The target is a MOSC domain-containing protein from Archaea.

Target sequence: MTETDDLIEGQILLLTAAKASVPPERLPDLVDRAQTLLAPRRERYRREFERAYTDADREMFLVNWGHWDDLGEELELTERETAAVRRAHEEQVRRIGRRQDREGEFETAFEIREPVLIGR

Starting binder sequence: SQKDEELEEDLKEYKKELKEIKKRYKGGDVSEQDIEVLKAILAWVEKVIAENPDVDPELIEEFKKFIKELKKLIKKLEKAFKKNQ

Modelled complex:
């Protein structure tokens, strides 16, 4: 299983938790729970969604609006917790975009879709 | 170096965050969330200095100046937030 720091950097988790008013130790646990659900679904995501980024540690898929709400329900998360996990994925992808000169591409994508990172 | 460039970009992004929080503070909008965000940034910047001894000394001085600014603003927000309680 991919470690949380390999999927989403600790800096992103810390700031996201603060902005979402979620305890800083809670958000890494929520991200890990989401990965437990998502990792078995990797092949389905490859078939059903656009894979917009990949590296040694993770793959990023662009999913439809509302997908994180459905995942949150499956994970029995509150709306606040679901939003925090979604924001952590989104902020990590924005950071990847800045480093790869793809920030504008991802900003445009996020106007109509949501990112999901799945660990390798 | 590439590491120095990455840290400069990170510092630039955190300076933007501090500027937005300072703007809200000057406008009278004081929140506990803003205090927690500044504390998270401070923790990261202190970690950068501790873990990167080989980074450009001028960049390290920029980080140290930013730490002073962060600590000053955190104190101001905490004082203002307590007054509003």
């Amino acid at each position: 299983m991919t470690e949380t720091d390999d999927l989403i950097e600790g800096q992103i988790l810390l700031l996201t938790a603060a902005k979402a008013s979620v305890p800083p130790e809670r958000l890494p646990d929520l991200v890990d729970r989401a990965q437990t659900l998502l990792a078995p679904r990797r092949e389905r995501y490859r078939r059903e969604f656009e894979r917009a980024y990949t590296d040694a540690d993770r793959e990023m898929f662009l999913v439809n609006w509302g997908h994180w709400d459905d995942l949150g329900e499956e994970l029995e998360l509150t709306e606040r917790e679901t939003a925090a996990v979604r924001r952590a994925h989104e902020e990590q992808v924005r950071r990847i975009g800045r480093r790869q000169d793809r920030e504008g591409e991802f900003e445009t994508a996020f106007e109509i879709r949501e990112p999901v990172l799945i660990g390798r | 170096s590439q590491k120095d460039e990455e840290l400069e970009e990170d510092l630039k992004e955190y300076k933007k965050e501090l500027k937005e929080i300072k703007k809200r503070y000057k406008g009278g909008d004081v929140s506990e969330q803003d205090i927690e965000v500044l504390k998270a940034i401070l923790a990261w910047v202190e970690k950068v200095i501790a873990e990167n001894p080989d980074v450009d000394p001028e960049l390290i001085e920029e980080f140290k100046k930013f730490i002073k600014e962060l600590k000053k603003l955190i104190k101001k927000l905490e004082k203002a937030f307590k007054k509003n309680q």

All structures and effects on binding here are computed estimates, and none has been tested by experiment.

## Round 1: Y14K and E36D

We begin with two edits, Y14K in the binder's first helix and E36D in its second. Tyr14 hydrogen-bonds to the target's Gln11 and rests against both Gln11 and Leu15, while Glu36 only grazes the target's Ala18.

In the prediction, the pair seems to diminish affinity, so the starting design remains the running best. The variant finds no reliable placement on the target, which leaves us no new contacts to read. Trading an aromatic ring for a charge beside a leucine could be costly, but we cannot separate that from the shortening of residue 36.

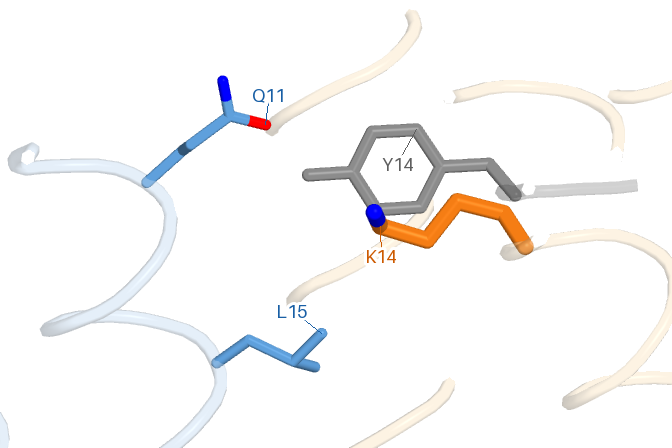
The Y14K edit beside the target's Gln11 and Leu15, with the old side chain in gray, the new one in orange and target residues in blue. Dashes in these pictures mark polar contacts in a single prediction; the text follows the consensus of the predictions, so the two can differ.

## Round 2: W44I

Next comes W44I, in the second helix, where the binder's large tryptophan lies against the target's Gln11.

Against the target, the W44I variant is predicted to perform far better than the running best, and we carry it forward. Ile44 still touches Gln11 and also reaches the target's Leu14. Meanwhile the binder's Tyr14 loses its hydrogen bond to Gln11 and its close packing on Gln11 and Leu15. A compact, branched side chain probably fits against Leu14 better than a broad ring, enough to outweigh those losses.

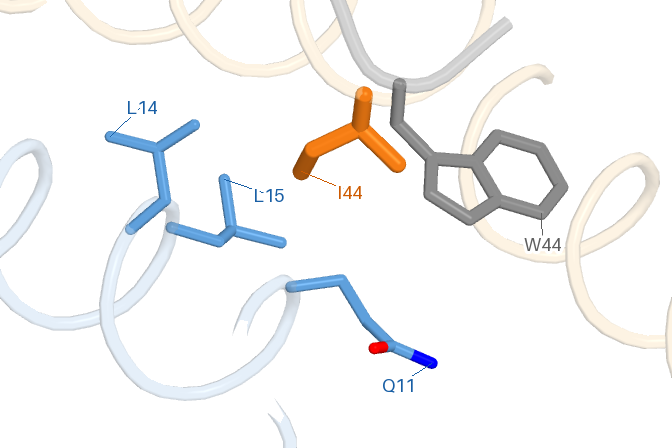
The W44I edit with the target's Gln11, Leu14 and Leu15.

## Round 3: A40Y

One turn back along that helix, we try A40Y. The binder's Ala40 sets its methyl group against the target's Leu14.

The expected effect on affinity is strongly detrimental, and the alanine stays. The model can no longer place the binder with any confidence. A likely explanation is that the helices approach so closely here that a tyrosine ring has nowhere to go.

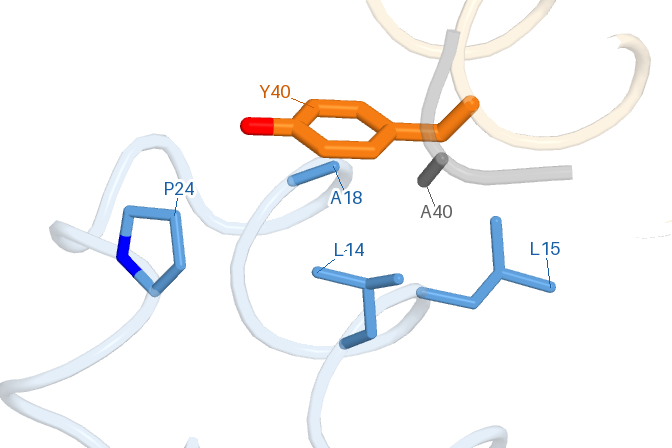
The A40Y edit with the target's Leu14, Leu15, Ala18 and Pro24.

## Round 4: Q33R and A43I

Both Q33R and A43I fall in the second helix. The binder's Gln33 lies along the target's Lys19 and hydrogen-bonds to its backbone, while Ala43 only just reaches the target's Leu14.

Together the edits seem to enhance modelled affinity, and this variant becomes the running best. Arg33 preserves both the backbone hydrogen bond and the packing on Lys19, and Ile43 now sits firmly against Leu14. Extra hydrophobic contact is a plausible source of the gain, though neither edit is tested alone.

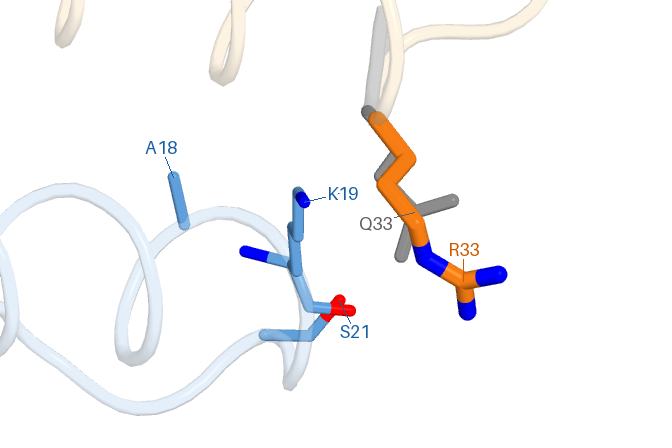
The Q33R edit with the target's Ala18, Lys19 and Ser21.

## Round 5: V37M

Now consider V37M. The binder's Val37, also in the second helix, nestles against the target's Ala18 and Lys19.

The V37M variant performs far worse than the running best in the prediction, so we keep valine. Met37 touches the same residues, but its neighbours shift: the binder's Ile41 loses its contact with the target's Leu15, and Ile44 picks one up. The longer side chain may be changing how the whole helix sits, even though its own partners are unchanged.

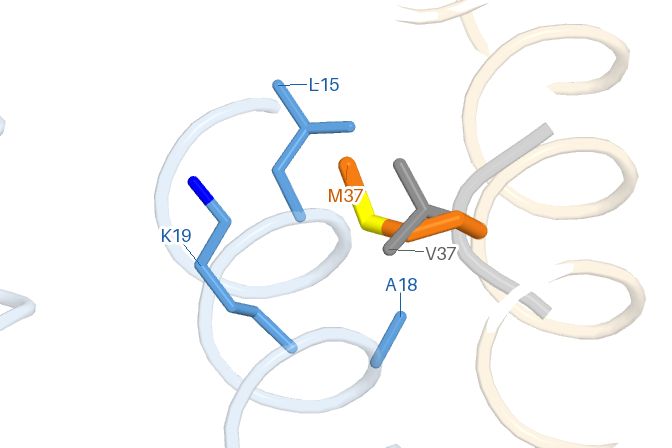
The V37M edit with the target's Leu15, Ala18 and Lys19.

## Round 6: Y14R

We return to the first helix with Y14R. In the running best, the binder's Tyr14 only brushes the target's Gln11 and Leu15.

The computed effect on affinity is detrimental, and tyrosine is retained. Arg14 makes equally faint contact, while the binder's Ile41 comes away from Leu15. Perhaps the ring helps support the neighbouring hydrophobic packing in a way a flexible, charged side chain cannot. That would also fit the result with lysine in round 1.

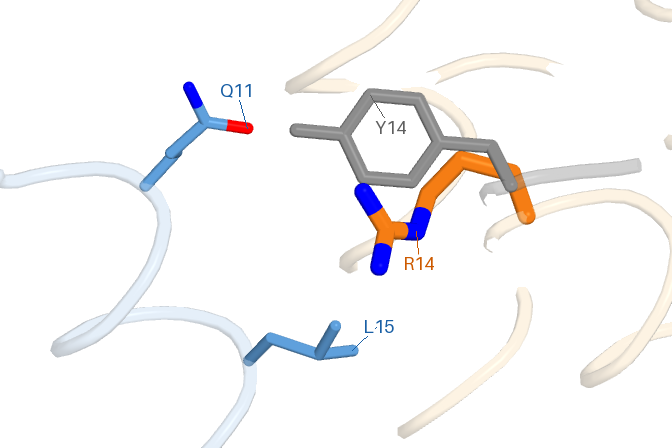
The Y14R edit with the target's Gln11 and Leu15.

## Round 7: A40K

With A40K, a long, flexible side chain replaces the binder's alanine against the target's Leu14.

This edit seems to diminish predicted affinity sharply, and we leave it behind. Lys40 does contact Leu14, but the binder's Ile43 no longer does, and Ile44 gains contact with Leu15. Since both lysine and tyrosine fare badly here, limited room is the simplest inference. Putting a charge in a hydrophobic patch may add to the cost.

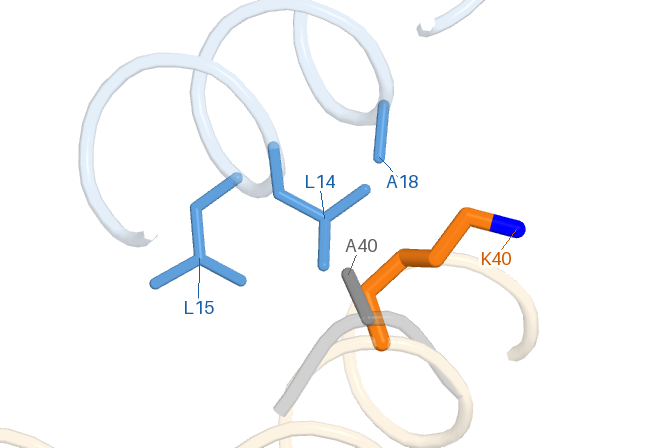
The A40K edit with the target's Leu14, Leu15 and Ala18.

## Round 8: E5K

Near the start of the first helix, E5K reverses a charge. The binder's Glu5 has only a glancing contact with the target's Arg99.

The E5K variant is expected to perform on par with the running best, which stays in place. Lys5 has no lasting contact with the target. Nearby, the binder's Glu6 gains a hydrogen bond with Arg99 involving the backbone, and Asp10 gains a salt bridge to the same arginine. Position 5 probably matters little because other acidic residues can serve Arg99.

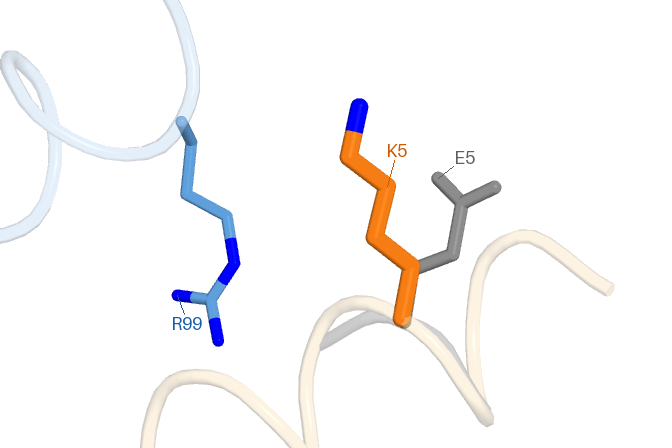
The E5K edit with the target's Arg99.

## Round 9: E5K and I44F

Here E5K appears again, now with I44F. The binder's Glu5 skims the target's Arg99, and Ile44 rests on the target's Gln11 and Leu14.

The predicted effect on affinity is severely detrimental, so neither edit is kept. Lys5 again makes no steady contact, and Phe44 holds on to Gln11 but loses Leu14. Because E5K alone is about neutral, phenylalanine is the likely cause. Like the original tryptophan, this aromatic residue misses the leucine that isoleucine reaches.

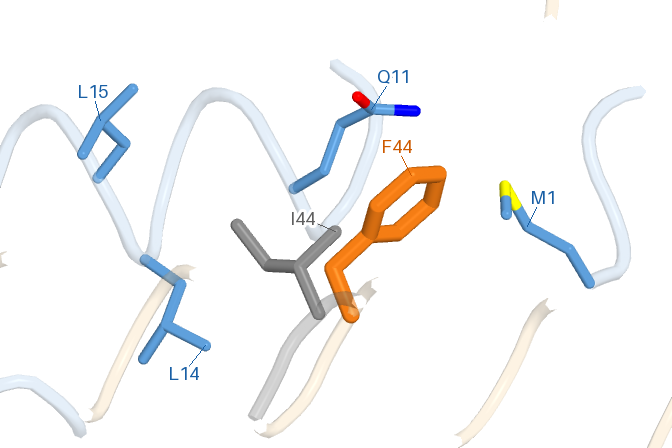
The I44F edit with the target's Met1, Gln11, Leu14 and Leu15.

## Round 10: Y14Q and A40F

This round combines Y14Q and A40F. The binder's Tyr14 lightly touches the target's Gln11 and Leu15, and Ala40 sits against the target's Leu14.

In the model, the combination seems to diminish affinity greatly, and the running best stands. No dependable bound arrangement emerges. Crowding by Phe40 would agree with the other large residues tried there, but losing the ring at position 14 could also contribute.

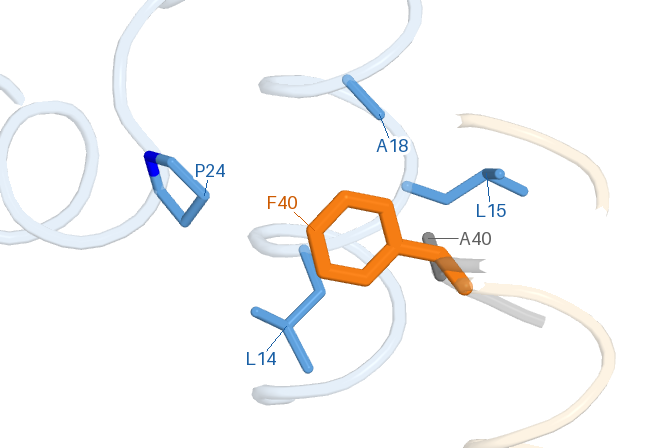
The A40F edit with the target's Leu14, Leu15, Ala18 and Pro24.

## Round 11: Q2L and I43P

Now we pair Q2L with I43P. The binder's Gln2, at the tip of the first helix, just reaches the target's Arg99, while Ile43 leans on the target's Leu14.

This variant is computed to perform far worse than the running best and is set aside. Neither new residue holds a contact with the target, and the binder's Ala40 loses Leu14 as well. Proline lacks the backbone amide hydrogen that a helix relies on, so it may distort this stretch, though we cannot exclude a cost from Q2L.

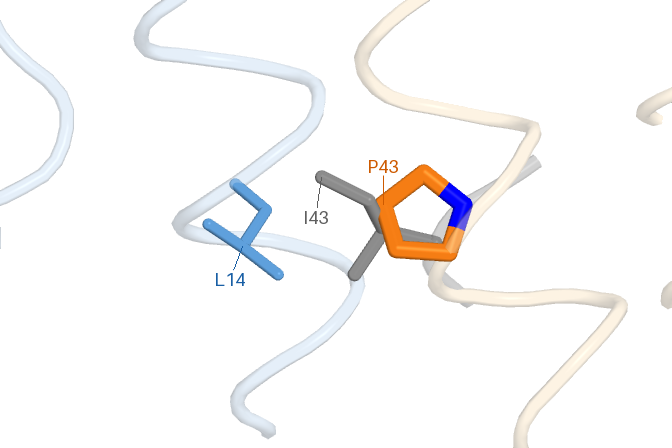
The I43P edit with the target's Leu14.

## Round 12: E5W and E9D

The edits E5W and E9D both lie in the first helix. The binder's Glu5 grazes the target's Arg99, while Glu9 lies against the target's Arg98 and forms salt bridges with Arg98 and Arg99.

No real effect on affinity is expected, and the running best is unchanged. Trp5 finds no stable partner on the target. The shorter Asp9 keeps the packing and salt bridge with Arg98 but lets go of Arg99, which pairs with the binder's Asp10 instead. That exchange may explain why so little changes.

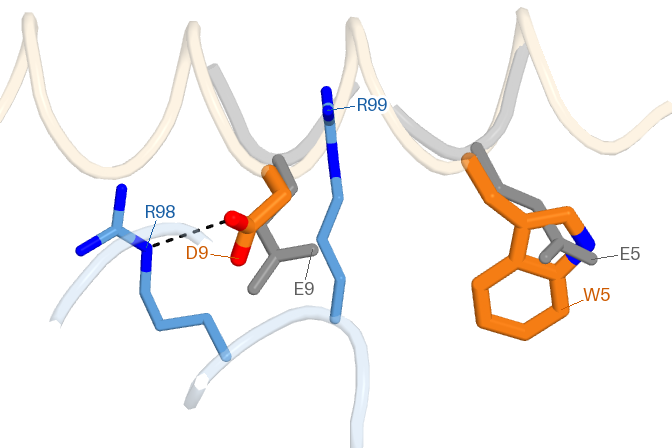
The E9D and E5W edits with the target's Arg98 and Arg99.

## Round 13: E5D

With E5D, we keep the negative charge and shorten the binder side chain that brushes the target's Arg99.

The edit seems to leave modelled affinity intact, and it is not adopted. Asp5 makes no persistent contact with the target. Acidic, basic and aromatic residues have now all appeared here in variants that match the running best, suggesting that position 5 lies outside the working interface.

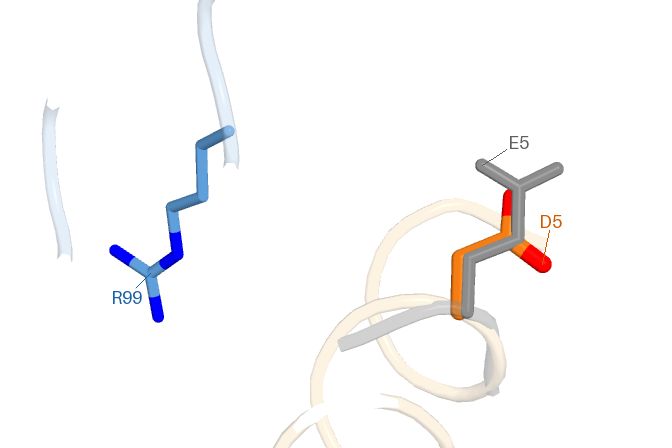
The E5D edit with the target's Arg99.

## Round 14: V37F

Back in the second helix, V37F places a ring where the binder's valine meets the target's Ala18 and Lys19.

The V37F variant is predicted to perform much worse than the running best, so valine stays. Phe37 retains Lys19 but exchanges Ala18 for the target's Leu15. Just as with methionine, the binder's Ile41 loses Leu15 and Ile44 gains it. Seeing the same shift with both larger residues suggests that the space over Ala18 is about the size of a valine.

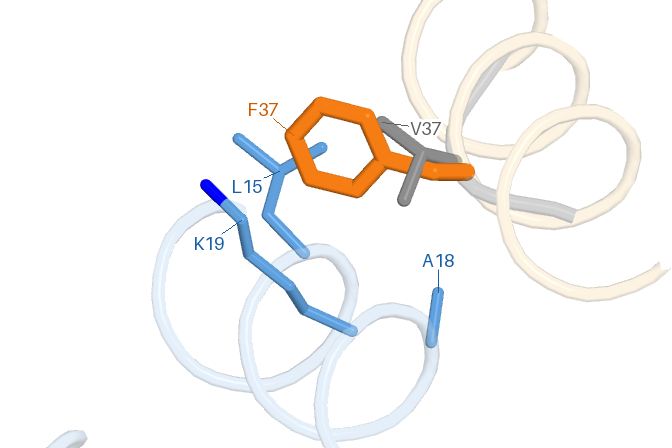
The V37F edit with the target's Leu15, Ala18 and Lys19.

## Round 15: E13D and I43S

Next we take E13D together with I43S. The binder's Glu13, in the first helix, is barely in touch with the target's Arg98, and Ile43 presses on the target's Leu14.

The expected effect on affinity is detrimental, and both edits are dropped. Asp13 forms a salt bridge with Arg98, whereas Ser43 scarcely reaches Leu14. The lost hydrophobic packing may outweigh the new charge pair, although this round cannot separate the edits.

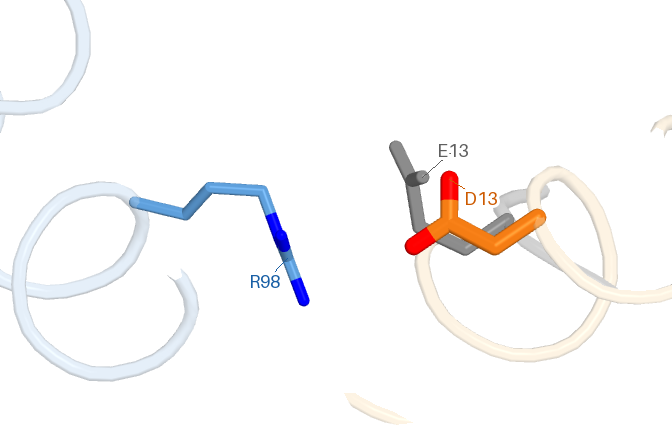
The E13D edit with the target's Arg98.

## Round 16: E61Q

The edit E61Q removes a charge from the binder's third helix, where Glu61 has no regular contact with the target.

It seems to leave predicted affinity about where it is, and we keep the running best. Gln61 makes no lasting contact either, so the position is probably too far from the target to matter.

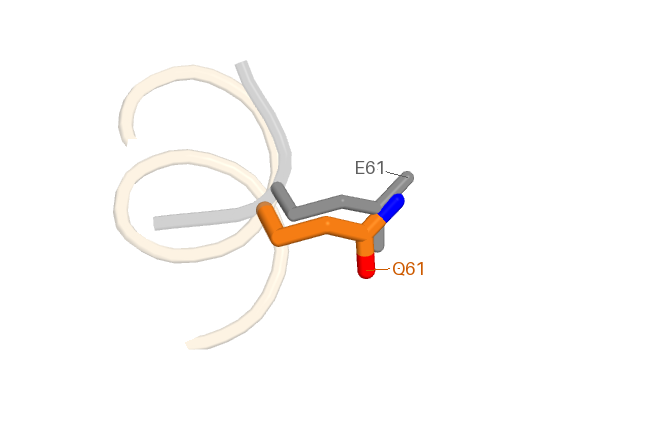
The E61Q edit, with no target residue near enough to be drawn.

## Round 17: D10R

With D10R, we reverse a charge in the first helix, where the binder's Asp10 forms a salt bridge with the target's Arg95.

In the prediction, the D10R variant performs on par with the running best and does not replace it. Arg10 lies against the target's Gln11 and Arg95, bringing like charges close together. However, the binder's Glu13 now forms salt bridges with Arg95 and Arg98, and Tyr14 settles onto the target's Leu15. These gains plausibly offset the repulsion and the lost bridge.

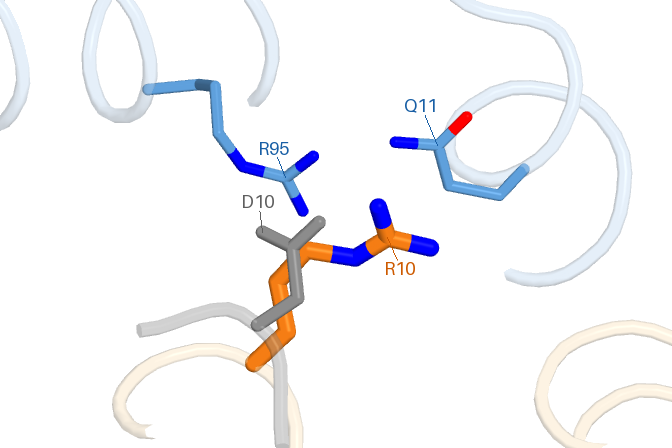
The D10R edit with the target's Gln11 and Arg95.

## Round 18: E9Y

The edit E9Y swaps an acid for an aromatic ring. The binder's Glu9 rests on the target's Arg98 and makes salt bridges with Arg98 and Arg99.

The computed effect on affinity is beneficial, and the variant becomes the running best. Tyr9 gives up the salt bridges but still lies against Arg98. An aromatic face can pack well on an arginine, possibly with a cation–π attraction, and that may be worth more here than exposed charge pairs.

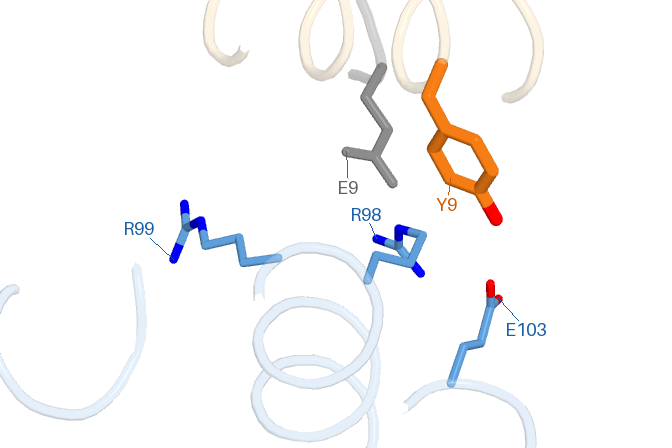
The E9Y edit with the target's Arg98, Arg99 and Glu103.

## What this target wants

The best design overall carries E9Y, Q33R, A43I and W44I. It is predicted to bind far better than the starting design, and its interface is modelled with confidence.

Final binder sequence: SQKDEELEYDLKEYKKELKEIKKRYKGGDVSERDIEVLKAILIIVEKVIAENPDVDPELIEEFKKFIKELKKLIKKLEKAFKKNQ

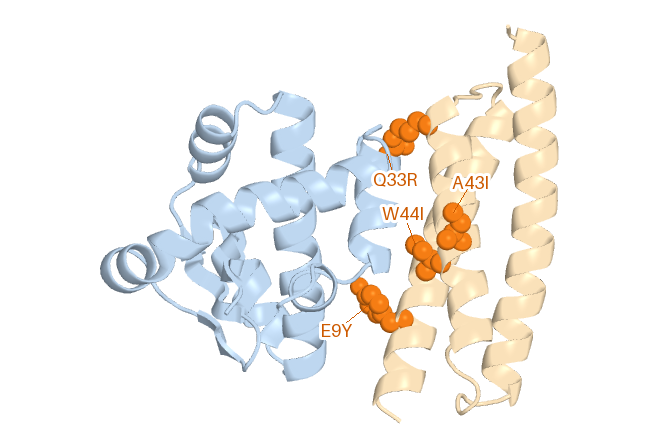
The final complex, with the target in pale blue, the binder in pale orange and the side chains that differ from the start as orange spheres.

Above all, the predictions favor a close hydrophobic fit between the binder's second helix and the target's Leu14, Leu15 and Ala18. That means a small alanine at binder position 40 against Leu14, and a compact valine at 37 against Ala18 and Lys19. Isoleucine suits 44, where it reaches Gln11 and Leu14, and the best design also has it at 43 on Leu14 and at 41 on Leu15. At the edge of this patch, the binder's Arg33 hydrogen-bonds to the backbone of the target's Lys19, and Glu17 pairs with that lysine's charge.

Along the first helix, the predictions favor tyrosine at 9 against the target's Arg98, and keeping the tyrosine at 14. The binder's Glu6 forms salt bridges with the target's Arg95 and Arg99, Asp10 pairs with Arg95, and Gln2 hydrogen-bonds to the backbone of Arg99. The charge pairs at 9 and 10 appear replaceable, and positions 5 and 61 tolerate the changes tried.

What the predictions disfavor most is extra bulk at 37 or 40 and an aromatic ring at 44. They also argue against a positive charge at 14 and, less certainly because the edits come in pairs, against proline or a small polar residue at 43.